# Mutating a nanobody against a DUF2630 family protein

The target was a DUF2630 family protein from Phyllobacteriaceae.

Target sequence: MAYDDQITKRLAAIHSRLDQIAKEEAHPNLLGGEASRRVYDTQRDLLIAETEELLDRWERLRDAHQTPEAN

Starting nanobody, numbered sequentially along its chain: QVQLQESGGGLVQAGGSLRLSCAASGFTFGIYRMGWYRQAPGKEREFVAAIKSTGSTGYADSVKGRFTISRDNAKNTVYLQMNSLKPEDTAVYYCAALVFRGGRLTDYWGQGTQVTVSS

The two are predicted to dock like this:
């Protein structure tokens, strides 16, 4: 459905960015330090928070289009 | 492959305690919410507890104040501490996660662990 396409496309983008952050952190950074770590931590926190919002939205849309979930 | 494996179930007397564990693999554990569900014989599976990646928790009314969900992201593990157990808590307990993989969100379930509370 169109709503799950939009959510899943954004989730794919978030996963790609998280992977890129992990790769950048795994390689020694000549300019690394507290400032670089704070930037990556901030970006990661924002992506995680957006992931939680997208999952909440997906579950609400799923519930609105279906009978109550089977366990 | 996404795998969820429960452990820690067993036989316990009413009023007793158990701690369930769920080891997760095959996905980025720290960004996903995790949940516990249970199913007694002849009944539908029901929600027990959930924990978001942020640490926020939710509980079924029947277990509030007695059960505590927690997670250890370093160990890729979610826990369910069950205190003041009642015979009504007897069920197979399942760990679950809603994971984005292969371009879609899918519910994944463990095999379950039996909890039996004797009176």
């Amino acid at each position: 459905m169109a709503y799950d396409d939009q959510i899943t496309k954004r989730l794919a983008a978030i996963h790609s960015r998280l992977d890129q952050i992990a790769k950048e952190e795994a390689h020694p950074n000549l300019l690394g330090g507290e400032a670089s770590r704070r930037v990556y931590d901030t970006q990661r926190d924002l992506l995680i928070a957006e992931t939680e919002e997208l999952l909440d939205r997906w579950e609400r849309l799923r519930d609105a289009h279906q009978t109550p979930e089977a366990n | 492959q996404v795998q969820l494996q429960e452990s820690g179930g067993g036989l316990v007397q009413a009023g007793g305690s158990l701690r369930l564990s769920c080891a997760a693999s095959g996905f980025t554990f720290g960004i996903y919410r995790m949940g516990w569900y249970r199913q007694a014989p002849g009944k539908e599976r029901e929600f027990v507890a959930a924990i978001k990646s942020t640490g926020s928790t939710g509980y079924a009314d029947s277990v509030k104040g007695r059960f505590t969900i927690s997670r250890d992201n370093a160990k890729n593990t979610v826990y369910l501490q069950m205190n003041s157990l009642k015979p009504e808590d007897t069920a197979v307990y399942y760990c679950a996660a809603l994971v984005f993989r292969g371009g879609r969100l899918t519910d994944y379930w463990g095999q379950g662990t039996q909890v039996t509370v004797s009176s």

All structures and binding effects described here were computed, not measured.

## Trial 1

The binder's CDR2 received the mutation serine 53 to proline. The serine had hydrogen-bonded to target Glu52 through both backbone and side chain. Predicted binding went up, and this variant became the template, the design on which further mutations were made.

Pro53 packed against target Ile48 and Glu52. Binder Tyr32 gained a contact with target Leu55 as binder Arg33 lost one, and binder Lys52 lost its salt bridge to target Asp56. Proline restricts the backbone, so it may have held the loop in a shape worth more than the lost polar bonds.

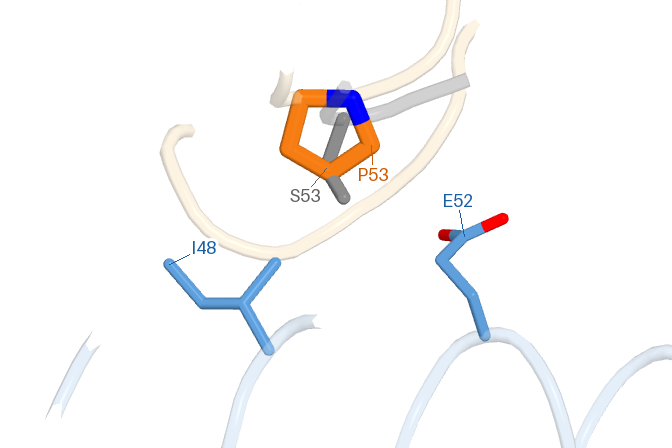
Serine 53 to proline, with the old side chain in gray, the new one in orange, and target Ile48 and Glu52 in blue. Here and below, any dashes link polar atoms that lie close in one sampled model; some don't hold up in repeat predictions, and the text doesn't count them.

## Trial 2

Arginine 33 to asparagine was paired with proline 53 to histidine. In CDR1, Arg33 had formed salt bridges with target Glu52 and Asp56, while Pro53 had rested on target Ile48 and Glu52. Compared with the template, this binder showed a large loss of predicted affinity.

No reliable bound structure emerged. Removing a positive charge beside acidic residues could have been responsible, as could giving up proline's rigidity.

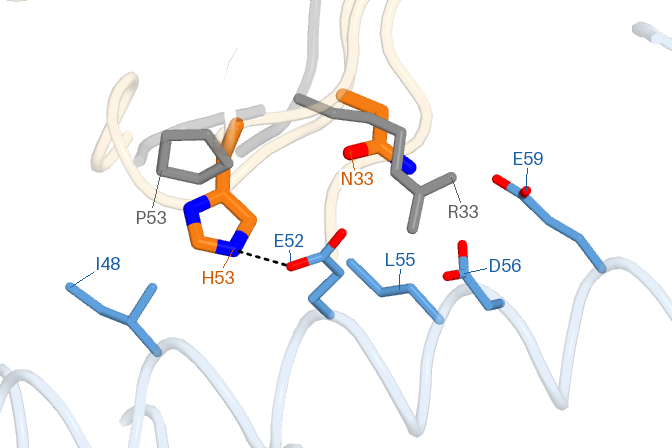
Arginine 33 to asparagine and proline 53 to histidine, with target Ile48, Glu52, Asp56 and Glu59.

## Trial 3

This trial combined glycine 30 to alanine, tyrosine 32 to phenylalanine, leucine 98 to isoleucine and leucine 105 to phenylalanine. Gly30 had grazed target Ile48, and Tyr32 had hydrogen-bonded to target His15. Both CDR3 leucines had lain against target Leu55 and Trp58. Predicted affinity after these mutations was greatly reduced.

The binder could not be placed with confidence. Even conservative replacements alter the fit: these removed a hydroxyl at 32, moved a branch at 98 and added bulk at 30 and 105. Any of them might have done the damage.

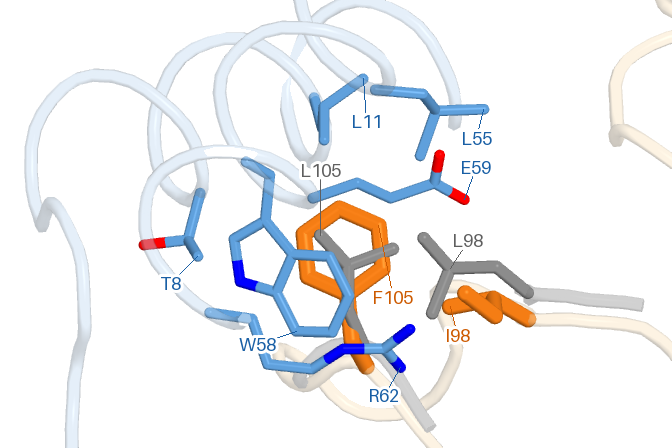
Leucine 105 to phenylalanine and leucine 98 to isoleucine, with target Leu11, Leu55, Trp58 and Glu59.

## Trial 4

The mutations were tyrosine 32 to asparagine, proline 53 to methionine, leucine 98 to histidine and glycine 103 to leucine. Between them, the first three original residues had touched target His15, Ile48, Glu52, Leu55, Trp58 and Glu59, while Gly103 had only brushed target Thr8. Introducing the set sharply lowered predicted affinity.

The binding arrangement was left uncertain. Polar side chains at 32 and 98 probably suited target Leu55 poorly, but with all three loops altered, no single mutation could be blamed.

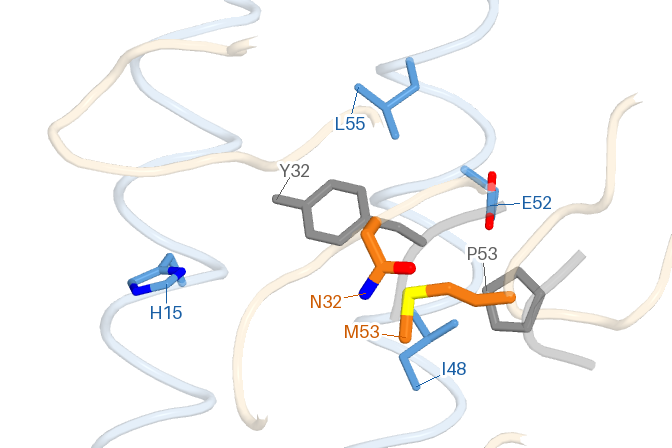
Proline 53 to methionine and tyrosine 32 to asparagine, with target His15, Ile48, Glu52 and Leu55.

## Trial 5

Isoleucine 31 to tryptophan came with leucine 98 to arginine. Ile31 had contacted target His15, Leu18 and Ile48, and Leu98 had contacted target Leu55, Trp58 and Glu59. Swapped into the template, the pair impaired predicted binding.

Trp31 kept the same partners. Arg98 formed a salt bridge with target Glu59, but both it and binder Tyr32 lost touch with target Leu55. The new charge pair may not have repaid that hydrophobic packing, although the tryptophan's bulk could also have contributed.

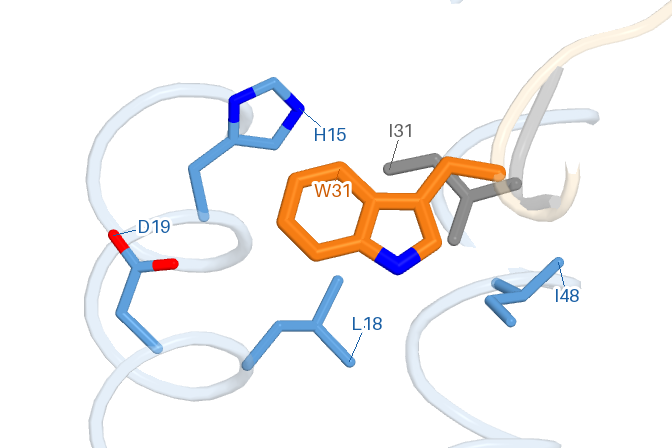
Isoleucine 31 to tryptophan, with target His15, Leu18, Asp19 and Ile48.

## Trial 6

This variant carried isoleucine 31 to serine, proline 53 to asparagine, leucine 98 to arginine and phenylalanine 100 to glutamine. In CDR3, Phe100 had covered target Thr8, Leu11, Ala12 and His15, and the other three had reached target residues including Leu18, Ile48 and Trp58. With these mutations, predicted binding went down steeply.

The modelling did not settle on a complex. Every mutation traded a nonpolar side chain for a polar or charged one, which together probably left too little hydrophobic surface to bury against the target's helices.

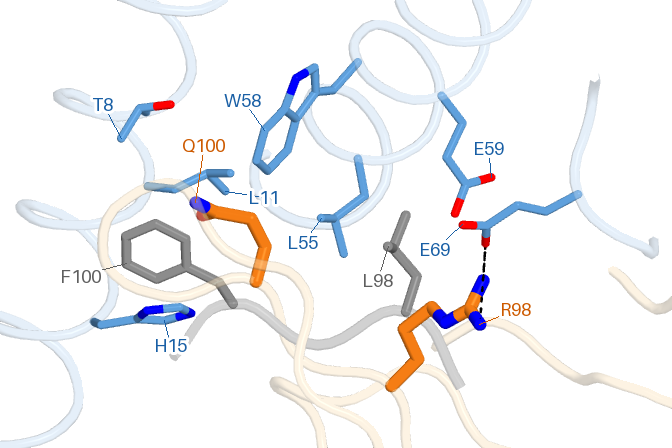
Phenylalanine 100 to glutamine and leucine 98 to arginine, with target Thr8, Leu11, His15, Leu55, Trp58 and Glu59.

## Trial 7

Phenylalanine 100 to leucine was tried alone, replacing the ring that lay across target Thr8, Leu11, Ala12 and His15. Relative to the template, the binder showed essentially no change in predicted affinity, and Phe100 was retained.

Leu100 reached the same target residues, with small rearrangements nearby. This patch seemed to need a sizeable hydrophobic group, though not necessarily an aromatic one.

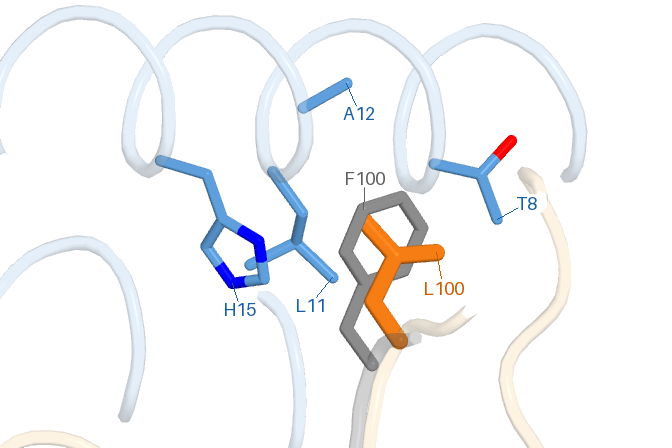
Phenylalanine 100 to leucine, with target Thr8, Leu11, Ala12 and His15.

## Trial 8

Leucine 98 to phenylalanine altered the side chain that sat against target Leu55, Trp58 and Glu59. Computed affinity afterward was much reduced.

No dependable placement was found. Since both residues are hydrophobic, shape was the likely problem: a broad, rigid ring may not have fitted where leucine did.

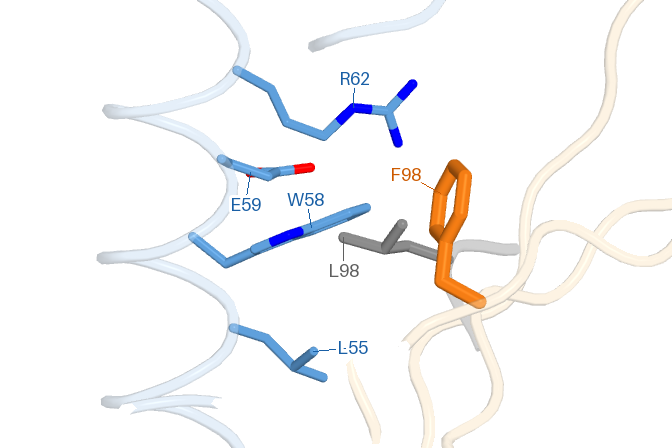
Leucine 98 to phenylalanine, with target Leu55, Trp58, Glu59 and Arg62.

## Trial 9

Leucine 105 to isoleucine changed a CDR3 residue that had touched target Leu11, Leu55 and Trp58. Introducing it raised predicted affinity, and it joined the template.

Ile105 kept those partners and added target Thr8, while binder Arg33 lost a hydrogen bond to the backbone of target Glu52. Isoleucine is the same size as leucine but branches closer to the backbone, which apparently matched this hydrophobic surface better.

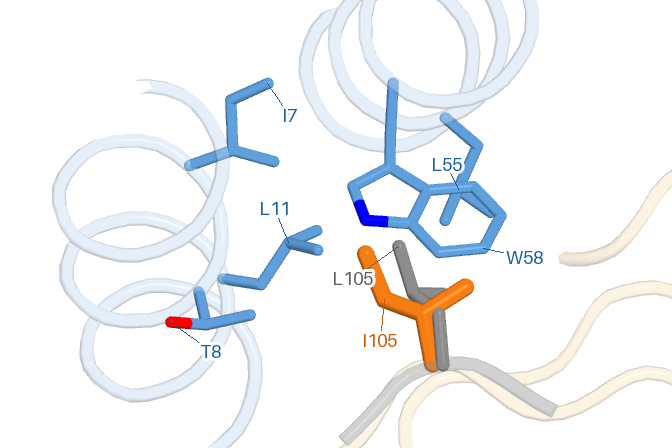
Leucine 105 to isoleucine, with target Ile7, Thr8, Leu11, Leu55 and Trp58.

## Trial 10

Leucine 98 to glycine was made where the updated template met target Leu55 and Trp58. Placed in the template, this mutation severely impaired predicted binding.

The complex could not be modelled reliably. Glycine has no side chain, so it probably left a gap over these hydrophobic residues and may also have loosened CDR3.

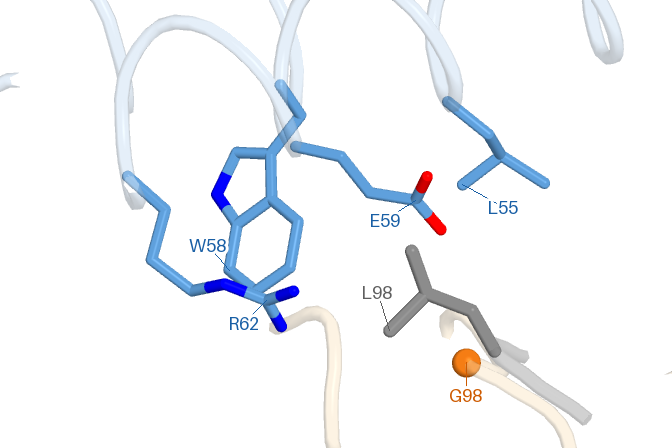
Leucine 98 to glycine, with target Leu55, Trp58, Glu59 and Arg62.

## Trial 11

Lysine 52 to asparagine accompanied glycine 103 to threonine. The binder's Lys52 had leaned on the target's Glu52, and Gly103 had skimmed target Thr8. When both mutations were made, predicted binding fell a long way.

Asn52 and Thr103 touched the target much as their predecessors had, so the contacts did not explain the loss. A missing positive charge or a constrained CDR3 turn remained possible causes.

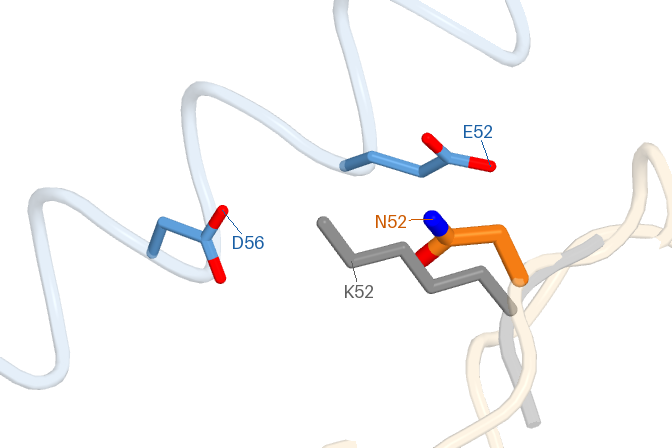
Lysine 52 to asparagine, with target Glu52 and Asp56.

## Trial 12

Arginine 33 to leucine was combined with aspartate 107 to glycine. Arg33 had formed salt bridges with target Asp56 and Glu59, and Asp107 in CDR3 had formed one with target Arg62. Against the template, the variant showed a large loss of modelled affinity.

Its position on the target was uncertain. Neither replacement could form a salt bridge, suggesting that charge pairing mattered at one or both sites.

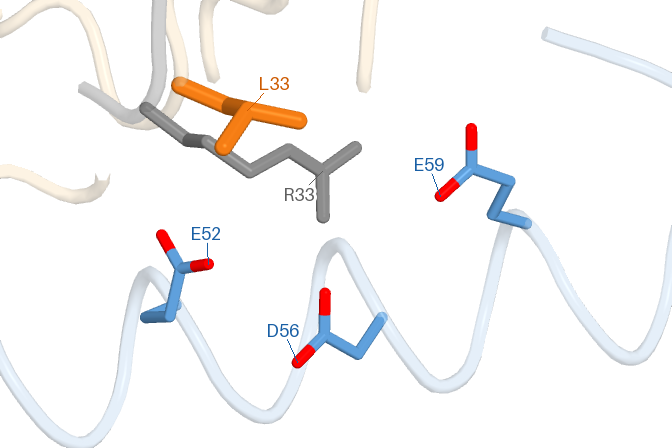
Arginine 33 to leucine, with the variant laid onto the template's pose beside target Glu52, Asp56 and Glu59.

## Trial 13

CDR1 received glycine 30 to phenylalanine and isoleucine 31 to histidine. Gly30 had made no consistent contact, while Ile31 had touched target His15 and Ile48. Predicted affinity after the pair was improved, and both entered the template.

Phe30 lay against target Arg44 and Ile48, and His31 against target Leu18 and Ile48. Adding a ring at a previously idle position plausibly buried more surface, though this trial could not separate the two mutations.

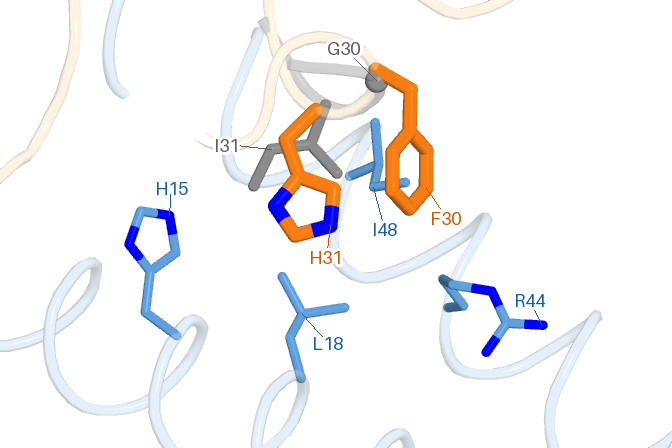
Isoleucine 31 to histidine and glycine 30 to phenylalanine, with target His15, Leu18, Arg44 and Ile48.

## Trial 14

Proline 53 to valine replaced the CDR2 residue resting on target Ile48. Introducing it greatly lowered predicted affinity.

Val53 still touched Ile48 and added packing and a backbone hydrogen bond to target Glu52, while binder Lys52 regained its salt bridge to target Asp56. Elsewhere, however, the binder's Phe30, His31 and Ile105 lost contact with the target's Arg44, Ile48 and Leu55, respectively. Proline's value may therefore have lain in how it seated the whole binder.

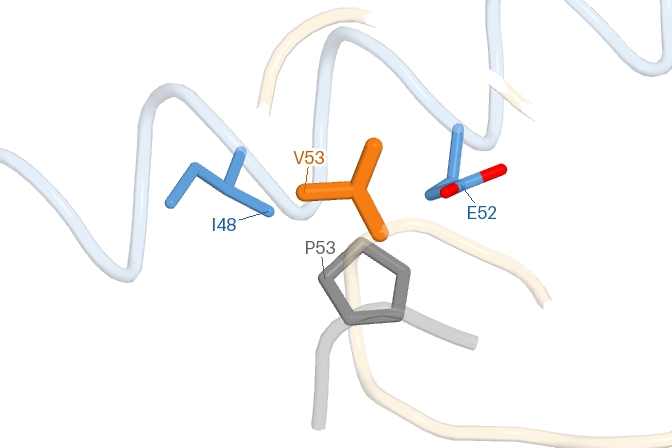
Proline 53 to valine, with target Ile48 and Glu52.

## Trial 15

This trial joined histidine 31 to leucine, arginine 33 to lysine, threonine 54 to arginine and arginine 101 to histidine. His31 had touched target Leu18 and Ile48, and Arg33 had formed salt bridges with target Glu52 and Glu59. Thr54 and Arg101 had lacked lasting contacts. Swapped into the template, the set boosted predicted binding, and all four were carried forward.

Leu31 nestled among target His15, Leu18, Ile48 and Thr51. Arg54 reached target Ile48, and binder Phe30 gained target Leu18. Lys33 only grazed target Glu59, and His101 had no stable partner. Broader hydrophobic packing may have outweighed the lost salt bridges, but no one mutation could be credited.

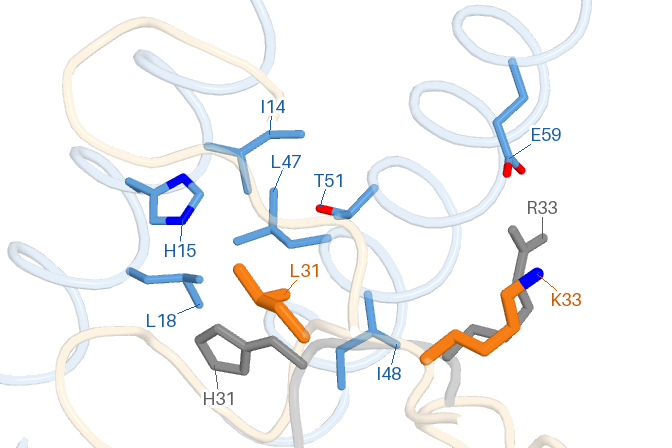
Histidine 31 to leucine and arginine 33 to lysine, with target His15, Leu18, Ile48, Thr51 and Glu59.

## Trial 16

Phenylalanine 30 to serine changed the residue spanning target Leu18, Arg44 and Ile48. With this mutation, predicted binding went down.

Ser30 made only glancing contact with Ile48. As the sole mutation, it supported the inference that the ring's packing contributed to the interface.

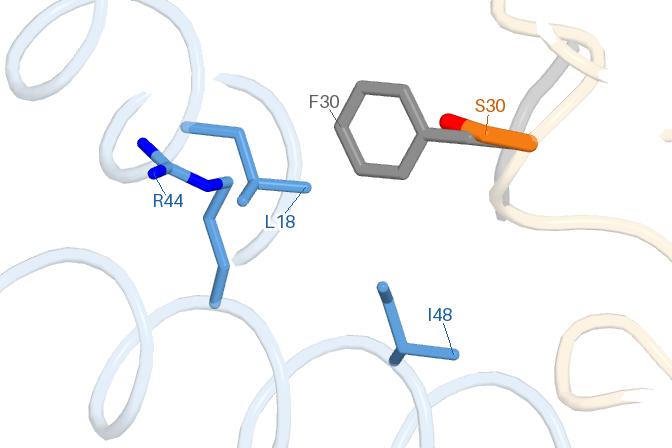
Phenylalanine 30 to serine, with target Leu18, Arg44 and Ile48.

## Trial 17

Arginine 54 to tyrosine altered a CDR2 side chain lying against target Ile48. Compared with the template, the binder showed about the same predicted affinity, so Arg54 stayed.

Tyr54 kept the Ile48 contact and also packed against and hydrogen-bonded to target Asp45. That bond may have gained little because both groups could otherwise bond to water.

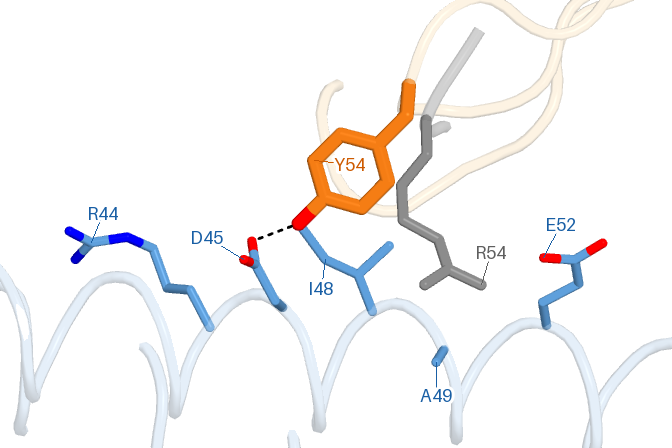
Arginine 54 to tyrosine, with target Arg44, Asp45, Ile48, Ala49 and Glu52.

## What the predictions favored

The best design came from trial 15 and was predicted to bind far better than the starting nanobody, with a confidently modelled interface. Its new residues were Phe30, Leu31, Lys33, Pro53, Arg54, His101 and Ile105.

Final sequence: QVQLQESGGGLVQAGGSLRLSCAASGFTFFLYKMGWYRQAPGKEREFVAAIKPRGSTGYADSVKGRFTISRDNAKNTVYLQMNSLKPEDTAVYYCAALVFHGGRITDYWGQGTQVTVSS

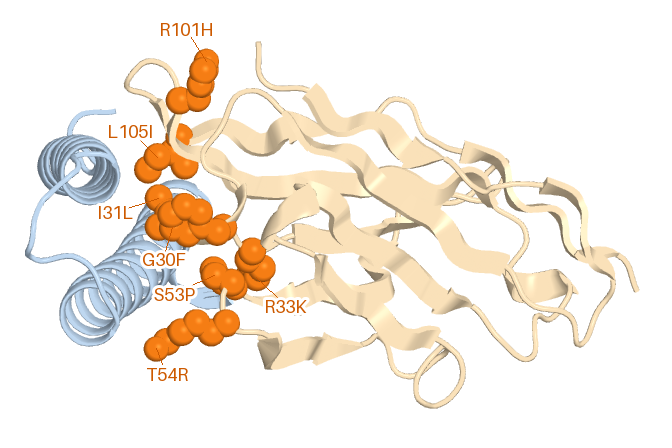
The final complex, with the target in pale blue, the binder in pale orange, and side chains that differ from the start as orange spheres.

The predictions favored closely fitted hydrophobic side chains across the target's helices. In CDR1, that meant a large nonpolar residue at 30 and leucine at 31 over target Leu18 and Ile48, with Tyr32 bonding to target His15. In CDR2, proline at 53 beat both serine and valine, while 54 accepted arginine or tyrosine. In CDR3, Leu98 and Ile105 suited target Leu55 and Trp58, and either phenylalanine or leucine at 100 covered the patch around target Leu11.

The favored designs also kept Asp107 opposite target Arg62 and positive residues at binder positions 33 and 52, although these charges were never tested singly. The clearest things to avoid were glycine or phenylalanine at 98, valine at 53 and serine at 30, along with making several hydrophobic contact residues polar at once.